# Fitting a minibinder to a PIN family toxin

How can a protein cover an oily patch without stranding the polar groups around it? This site sets leucine, isoleucine and methionine among charged and hydrogen-bonding side chains. Burying the former is generally favorable, while the latter need new partners when they lose their water.

The target is a putative toxin-antitoxin system toxin component of the PIN family, from Duganella. All structures and changes in binding described here are computed predictions, unconfirmed by measurement.

Target sequence: MRLVLDTNTLVSGALWHGAPHLLLEAARDQRFTLCTCHDILLELLCVLNRPKFTARLKLTSITPRKIIKEYLRLAVMIQPPVIIPKISRDPTDDIVVACALQAGAYAVVSGDKDLLILKSYQGIHIIDPVSALQRLP

Starting binder, 94 residues: DEEEYLKARVLGALKRYLEMSPEERERRKKRVKERNGFDPEDTIELIRIMLDDPDLDLPLLEFVVFLILRYGPFMTEEELEKFAERVVEKLERR

Predicted structure:
């Protein structure tokens, strides 16, 4: 089973406990294949460098560098999609879905209600982290 | 082969950017910023993180070369030379 996690799900899983964190643990245990592309990777580093996460990063003794290195070991890099469909007002949502289409992923995992309301796109499920955990073999 | 191609690309980029006029450099910077929402400093940081990985596979190294080619105008001459040398070193170790 191949999944693409949006940037907010990745940040939440790296910095807090909860369903996103359990998904990252499941990926470490090889219960699914975590897929990514270069734009998701760049956005992840960009978001982790935002001042609002500084206090949390210090509290957990985790650095953006460490998170990126662990993500690179964990994830399969997908070739960048040639065509990025316009699906949402947020271009980063479009990129995540484009990566999932290119990967032939089962689902995009997101907590974003604007994405979740779509339920699916071109055969790719759009589900939240709790639902993704329940569907793991 | 793919490794020789990547080596040629990064060394060609190094030569091109070292010879580039300040005016052309600023035009390329503007074009990159208009096409991308990513902070160039974050991209340069990502290149450093990836090149520090001793086990970087060939697809990820190709991604690093792509970033160097696109973001070279934002790098200092010393940074660009160092990145190019590190890419060549990794290719030669394979």
């Amino acid at each position: 089973m191949r999944l693409v996690l949006d940037t907010n799900t990745l940040v939440s899983g790296a910095l807090w406990h909860g369903a996103p964190h359990l998904l990252l643990e499941a990926a470490r245990d090889q219960r699914f294949t975590l897929c990514t592309c270069h734009d998701i990777l760049l956005e992840l580093l960009c978001v982790l460098n935002r001042p609002k996460f500084t206090a949390r990063l210090k509290l957990t003794s985790i650095t953006p560098r460490k998170i990126i290195k662990e993500y690179l070991r964990l994830a399969v890099m997908i070739q960048p999609p040639v065509i990025i469909p316009k699906i949402s007002r947020d271009p980063t949502d479009d990129i995540v879905v484009a990566c999932a289409l290119q990967a032939g992923a089962y689902a995009v995992v997101s907590g974003d209600k604007d994405l979740l309301i779509l339920k699916s796109y071109q055969g790719i499920h759009i589900i939240d982290p709790v639902s993704a955990l329940q569907r793991l073999p | 082969d793919e490794e020789e191609y990547l080596k040629a690309r990064v060394l060609g980029a190094l030569k091109r950017y070292l010879e580039m006029s300040p005016e052309e450099r600023e035009r390329r910077k503007k074009r990159v910023k208009e096409r991308n929402g990513f902070d160039p400093e974050d991209t340069i940081e990502l290149i450093r993180i990836m090149l520090d990985d001793p086990d970087l596979d060939l697809p990820l190294l190709e991604f690093v070369v792509f970033l160097i080619l696109r973001y070279g105008p934002f790098m200092t001459e010393e940074e660009l030379e160092k990145f190019a040398e590190r890419v060549v070193e990794k290719l030669e170790r394979r």

Each variant adds mutations to the incumbent, the best design so far, and is compared with it. Mutations always belong to the binder.

## F38S, D42W and L60Y

Problem: The binder's loop residue F38 rests on target L42 and E43. In its third helix, D42 touches target C46 and hydrogen-bonds to N49, and in its fourth, L60 covers target L72 and M77. What follows from F38S, D42W and L60Y?

Solution: The variant comes out level in the prediction, so the incumbent stays. In a shifted pose, S38 only grazes the target, W42 meets target L45 and N49, and Y60 keeps leucine's partners while bonding to the backbone of target A75. Gains and losses may cancel.

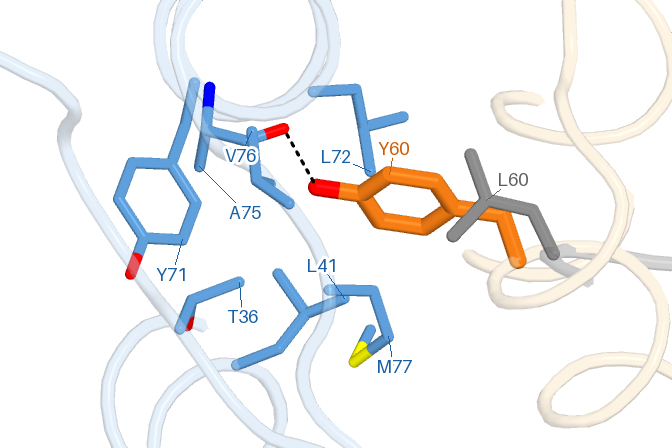
L60Y near target L72, A75 and M77, with the old side chain gray, the new one orange and target residues blue. Only one of the repeated predictions is pictured each time, with dashes for its possible hydrogen bonds; a bond that most other predictions lack is treated as absent in the text.

## F38L, F63Y and F66I

Problem: Binder F38 lies on target L42 and E43. In the fourth helix, F63 contacts target H38 and L41, and F66 brushes that histidine. How do F38L, F63Y and F66I fare?

Solution: They come out behind in the prediction. The pose moves, with L38 on target D39 and L42, I66 on target Q79 and P80, and Y63 hydrogen-bonded to target H38 and I78. Binder D42 and E45 lose their bonds to target N49, which may outweigh those gains.

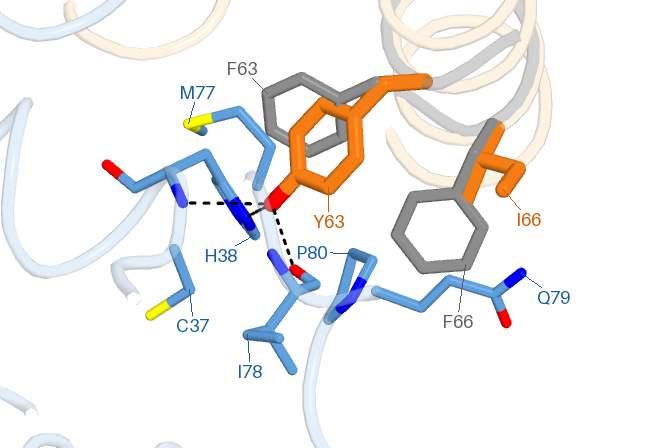
F63Y and F66I near target H38, I78, Q79 and P80, with the old binder laid onto the new pose.

## D52Q and L67Y

Problem: Binder D52, in the third helix, forms a salt bridge with target R65, while L67, in the fourth, has no steady partner. What do D52Q and L67Y do?

Solution: The prediction puts this variant far behind, with no reliable placement on the target. Losing the charge pair could contribute, as could the bulkier ring at 67.

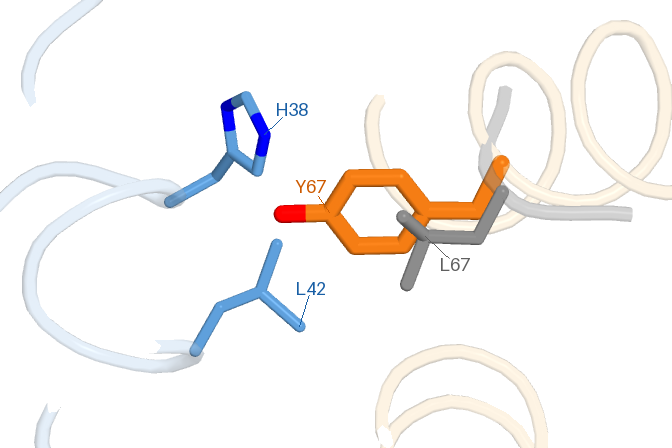
L67Y near target H38 and L42.

## T43Y, E45F and I49L

Problem: Along the binder's third helix, T43 grazes target L42, E45 touches target L45 and bonds to N49, and I49 sits against target L45, R65 and I68. Do T43Y, E45F and I49L suit this face?

Solution: The variant comes out far behind in the prediction, and its docking is uncertain. The added rings might crowd the interface, but no single mutation can be blamed.

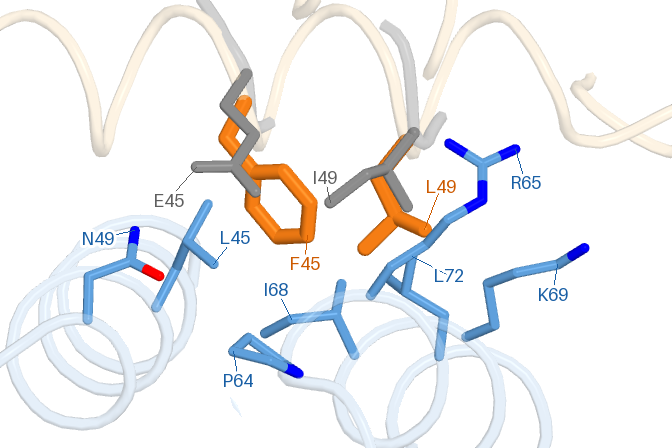
I49L and E45F near target L45, N49, R65 and I68, with the variant laid onto the earlier design's pose.

## D52Y, F63N and L67K

Problem: Binder D52 pairs with target R65, F63 lies against target H38 and L41, and L67 has no lasting contact. Where do D52Y, F63N and L67K lead?

Solution: Far behind in the prediction, again without a trustworthy pose. Removing a salt bridge and making two nonpolar positions polar may both cost something.

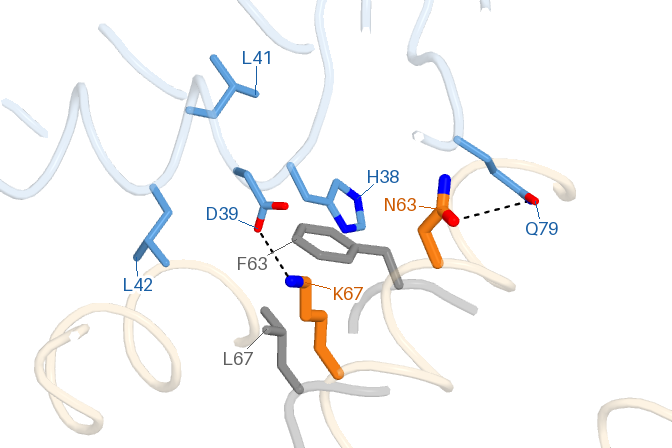
F63N and L67K near target H38, L41 and L42.

## F38H, L46I and F63H

Problem: Binder F38 covers target L42 and E43, and F63 covers target H38 and L41. The third helix's L46 nestles among target L41, L42 and L45. What about F38H, L46I and F63H?

Solution: The prediction is about even. Binder H38 hydrogen-bonds to target E43, I46 keeps leucine's partners and adds target H38, and H63 touches target H38 and M77. Lost bonds to target N49 may offset the gains.

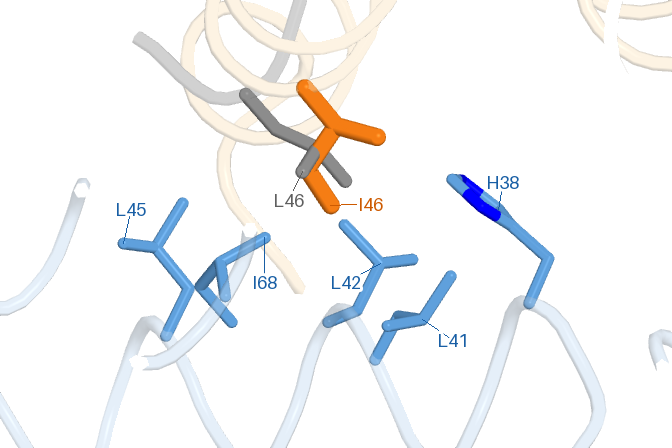
L46I among target H38, L41, L42 and L45.

## D42E, F63H and F66K

Problem: Binder D42 meets target C46 and N49, F63 meets target H38 and L41, and F66 skims the same histidine. How do D42E, F63H and F66K compare?

Solution: This variant comes out behind in the prediction. E42 keeps target C46 but loses the bond to N49, H63 lies on target M77 and Q79, and K66 hardly reaches that glutamine. Binder L46 also leaves target L41 and L45, so poorer nonpolar packing is a plausible cause.

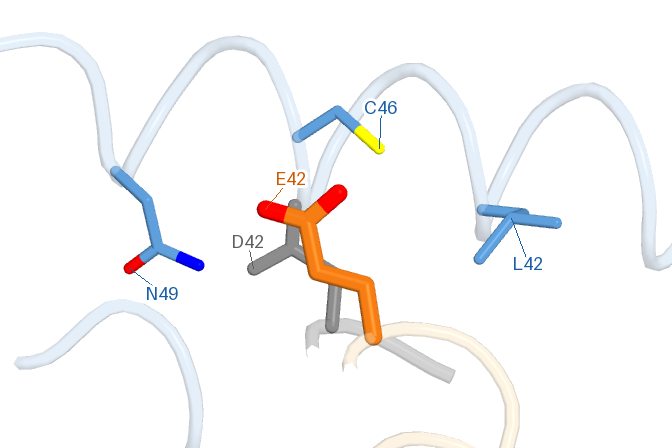
D42E near target L42, C46 and N49.

## F38Y and F66Y

Problem: Binder F38 rests on target L42 and E43, and F66 brushes target H38. What is the effect of the hydroxyls added by F38Y and F66Y?

Solution: The prediction hardly moves. Y38 keeps its partners and adds target C46, while Y66 has no steady contact. Neither hydroxyl bonds to the target, which may explain the tie.

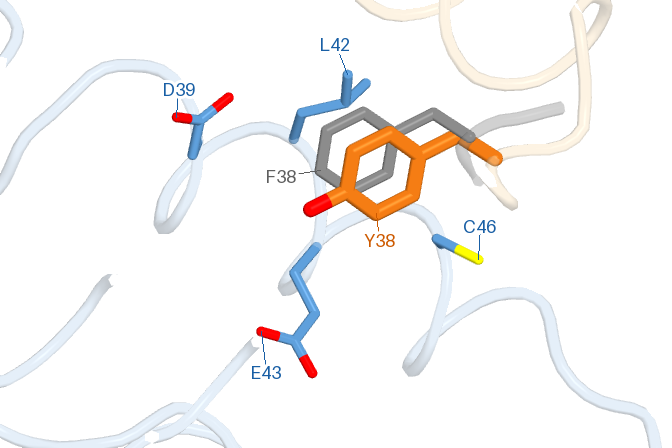
F38Y near target L42, E43 and C46.

## Y5E, L46I and F66W

Problem: Binder Y5, in the first helix, has no target partner. L46 sits among target L41, L42 and L45, and F66 grazes target H38. What comes of Y5E, L46I and F66W?

Solution: The variant comes out level in the prediction. In a shifted pose, W66 spreads over target H38, D39 and L42, I46 touches target L45 and C46, and E5 stays uninvolved. The gains may be cancelled by binder D42 losing target C46 and N49.

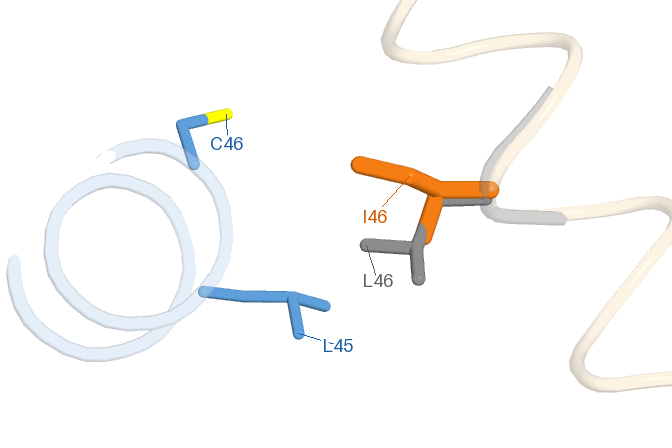
L46I near target L45 and C46, with the old binder laid onto the new pose.

## E45A, I49Q and F63L

Problem: Binder E45 engages target L45 and N49, I49 engages target L45, R65 and I68, and F63 engages target H38 and L41. How does the interface respond to E45A, I49Q and F63L?

Solution: It comes out behind in the prediction. The binder adopts a different pose, where A45 has no steady contact and Q49 and L63 only skim the target. The smaller or more polar side chains probably cover less nonpolar surface.

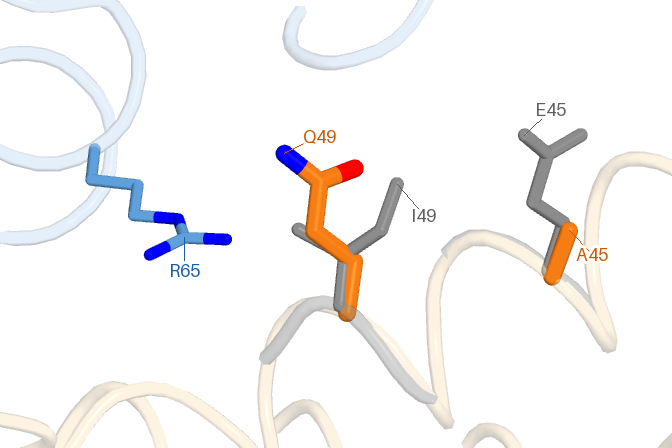
I49Q and E45A with target R65, the old binder laid onto the new pose.

## E45Q and R48M

Problem: Binder E45 touches target L45 and bonds to N49, while nearby R48 grazes target R65. What happens when E45Q and R48M remove their charges?

Solution: Predicted binding is much the same, and the start remains the incumbent. Q45 preserves both contacts, as an amide can also hydrogen-bond, and M48 has no steady partner. Neither charge appears essential.

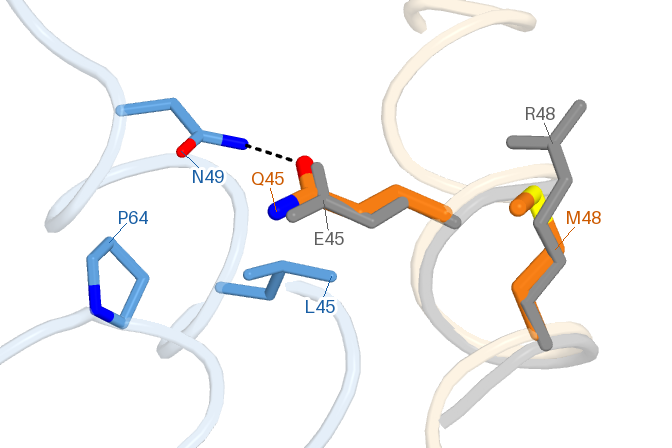
E45Q and R48M near target L45, N49 and P64.

## F38H and F63Y

Problem: Binder F38 lies on target L42 and E43, and F63 on target H38 and L41. How do F38H and F63Y fare together?

Solution: The pair comes out ahead in the prediction and is carried forward. Binder H38 touches target L42 and C46 and hydrogen-bonds to E43. Y63 lies against target H38 and bonds to its backbone. Each ring seems to combine packing with a polar partner. Both mutations appeared earlier in other company without a gain, so the combination may matter.

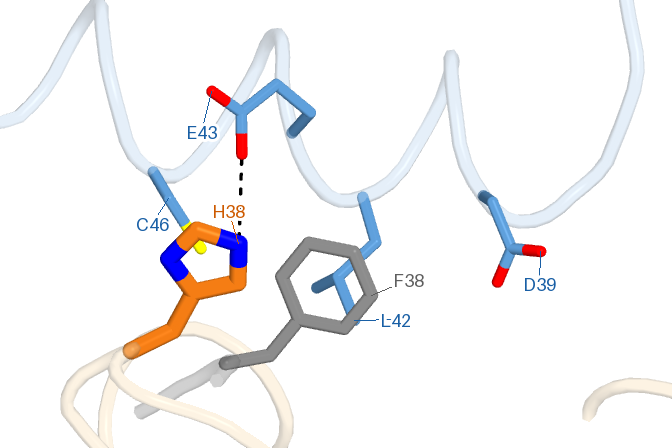
F38H near target L42, E43 and C46.

## G37L and F66W

Problem: In the new incumbent, neither the loop's G37 nor the fourth helix's F66 steadily touches the target. What do G37L and F66W change?

Solution: The prediction puts the variant ahead, and both mutations are kept. As the pose shifts, L37 reaches target P91, T92 and I95. W66 lies on target H38, Q79 and P80 and hydrogen-bonds to Q79. Two idle positions now bury surface, probably outweighing binder D42's lost contacts. F66W was also in a level variant, so it cannot claim the credit alone.

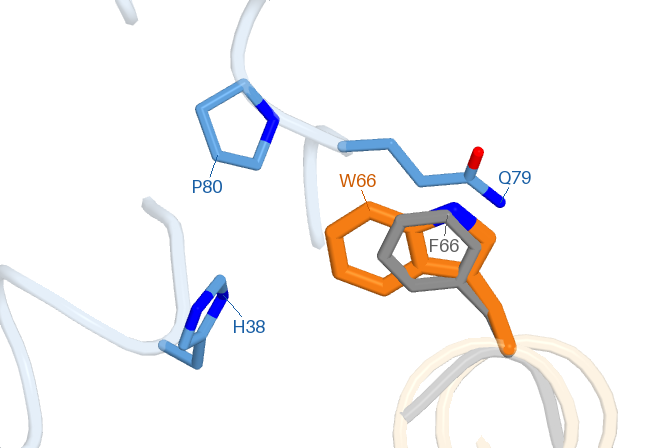
F66W near target H38, Q79 and P80, with the old binder laid onto the new pose.

## R35M, I49L and D52S

Problem: Binder R35, in the second helix, now leans on target V82. I49 touches target R65 and K69, and D52 no longer has a partner. What results from R35M, I49L and D52S?

Solution: This variant comes out ahead in the prediction and becomes the incumbent. M35 covers target V82 and I83, a nonpolar stretch that plausibly suits methionine better than arginine. L49 meets target I68 and K69, S52 brushes that lysine, and binder H38 gains a bond to the backbone of target E43. Unlike the earlier mutations at 52, this one has no salt bridge to break.

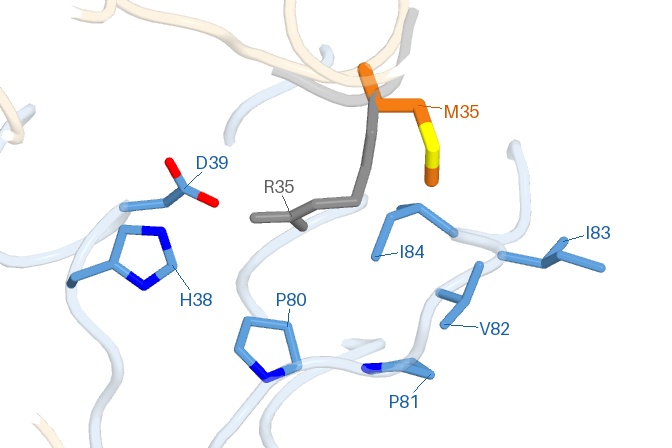
R35M near target V82, I83 and I84.

## K30E, L49I and L60E

Problem: Binder K30, in the second helix, has no target partner. L49 lies on target I68 and K69, and L60 on target L72. How do K30E, L49I and L60E compare?

Solution: They come out far behind in the prediction. E30 makes no steady contact, I49 trades target I68 for R65, and E60 only skims target L72 and R73. A carboxylate is probably a poor cover for that leucine.

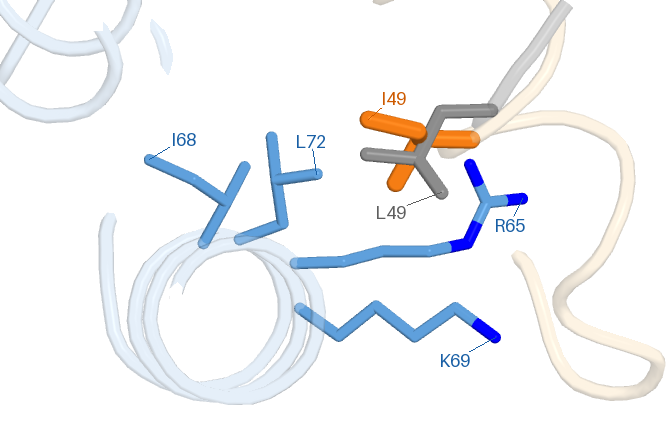
L49I near target R65, I68 and K69.

## N36S and L46I

Problem: The binder's loop residue N36 grazes target D39, and L46 now touches target H38 and L42. What do N36S and L46I bring?

Solution: The prediction places the variant behind. S36 has no steady contact, I46 keeps only target L42, and binder Y71 loses its bond to target H38. L46I appeared in level variants earlier, so either this pose is more dependent on leucine's shape or N36S carries the cost.

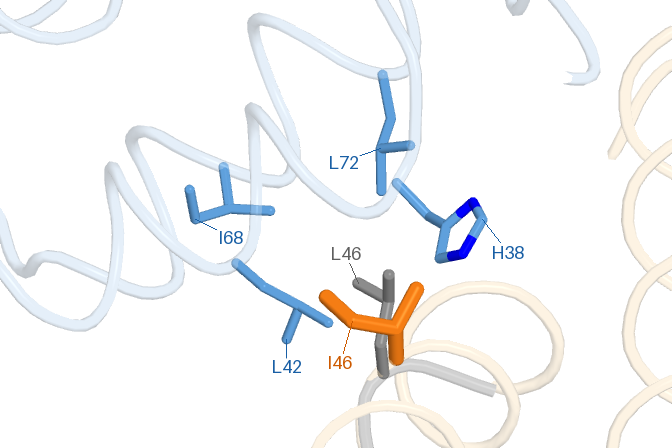
L46I near target H38 and L42.

## L49I and L60E

Problem: Binder L49 contacts target I68 and K69, and L60 contacts target L72. What do L49I and L60E do without K30E?

Solution: The variant comes out far behind in the prediction, so the earlier drop does not require K30E. I49 touches only target R65, E60 presses on target L72, and binder Y63 loses target I78. Placing a charge against nonpolar surface is again a likely cost.

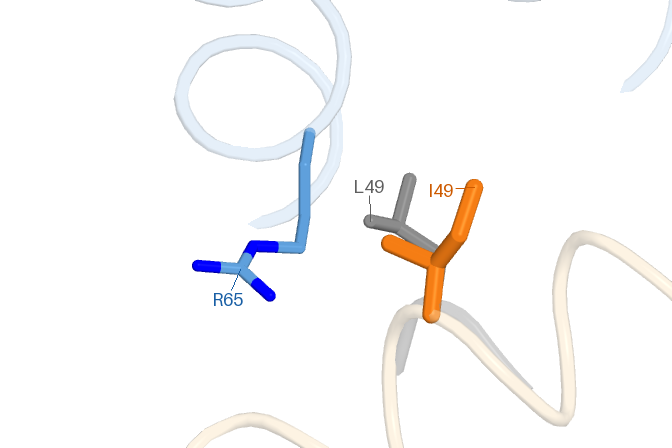
L49I with target R65, the old binder laid onto the new pose.

## L49I and D57S

Problem: Binder L49 sits on target I68 and K69, while the loop residue D57 has no partner. Where do L49I and D57S land?

Solution: About level in the prediction, leaving the incumbent in place. I49 meets target R65 and K69, and S57 stays uninvolved. Isoleucine seems tolerated, which points to L60E as the main cause of the two large drops that included it.

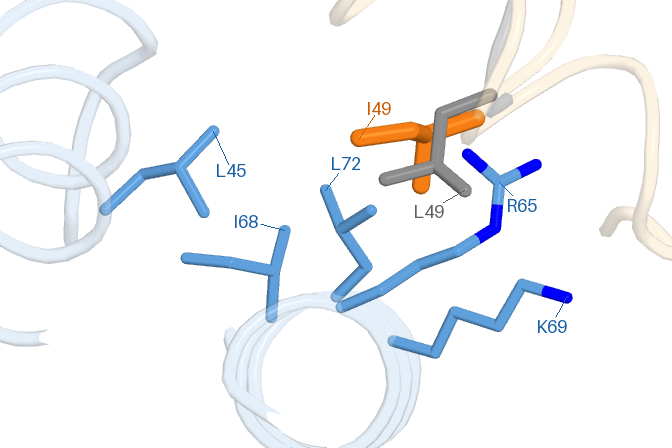
L49I near target R65, I68 and K69.

## D42S, L51A and M75L

Problem: Binder D42 now only grazes target L42. Neither L51, in the third helix, nor M75, in a loop, steadily touches the target. What follows from D42S, L51A and M75L?

Solution: The variant comes out far behind in the prediction. The mutated positions' contacts are unchanged, though binder M35 loses target V82 and binder H38 loses its bond to the backbone of target E43. These changes hardly explain so large a drop; disturbed packing within the binder is one possibility.

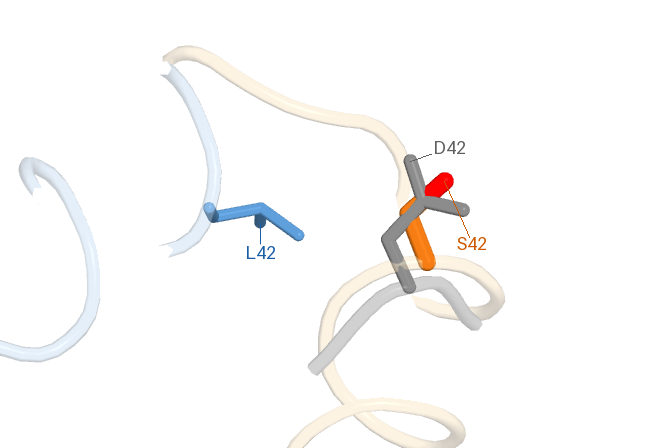
D42S near target L42.

## What this target wants from a binder

The best design carries F38H, F63Y, G37L, F66W, R35M, I49L and D52S. It comes out far ahead of the start in the prediction, with a confidently modelled interface.

Final sequence: DEEEYLKARVLGALKRYLEMSPEERERRKKRVKEMNLHDPEDTIELIRLMLSDPDLDLPLLEYVVWLILRYGPFMTEEELEKFAERVVEKLERR

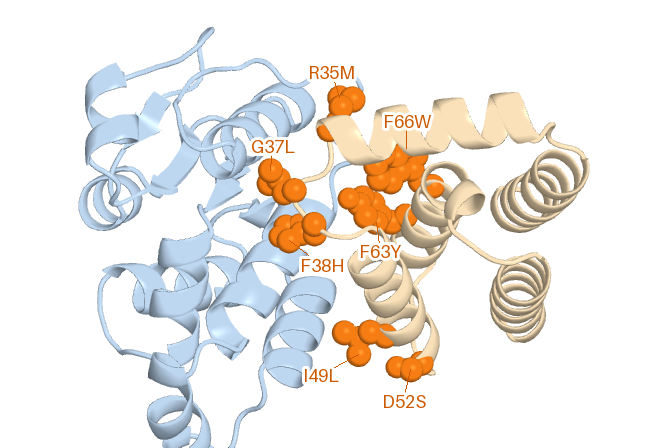
The final complex, with the target pale blue, the binder pale orange and side chains that differ from the start as orange spheres.

The predictions favor rings that both pack and hydrogen-bond. Binder Y63, W66 and Y71 surround target H38, supported by binder L46 and L67. Y63 also bonds to the backbone of target I78, and W66 to target Q79. The binder's own H38 lies on target D39 and L42 and bonds to E43.

Around this center, they favor nonpolar side chains: methionine at binder position 35 for target V82 and I83, leucine at 37 for target P91, T92 and I95, and leucine or isoleucine at 49 beside target K69. Binder M50 and L60 cover target L72, while binder D53 supplies an acid for target R73.

The clearest thing to avoid is glutamate at binder position 60. With less certainty, since the mutations came in groups, the predictions also disfavor giving up the aromatic ring at 63, replacing the leucine at 67, and trimming residues such as L51 merely because they do not touch the target.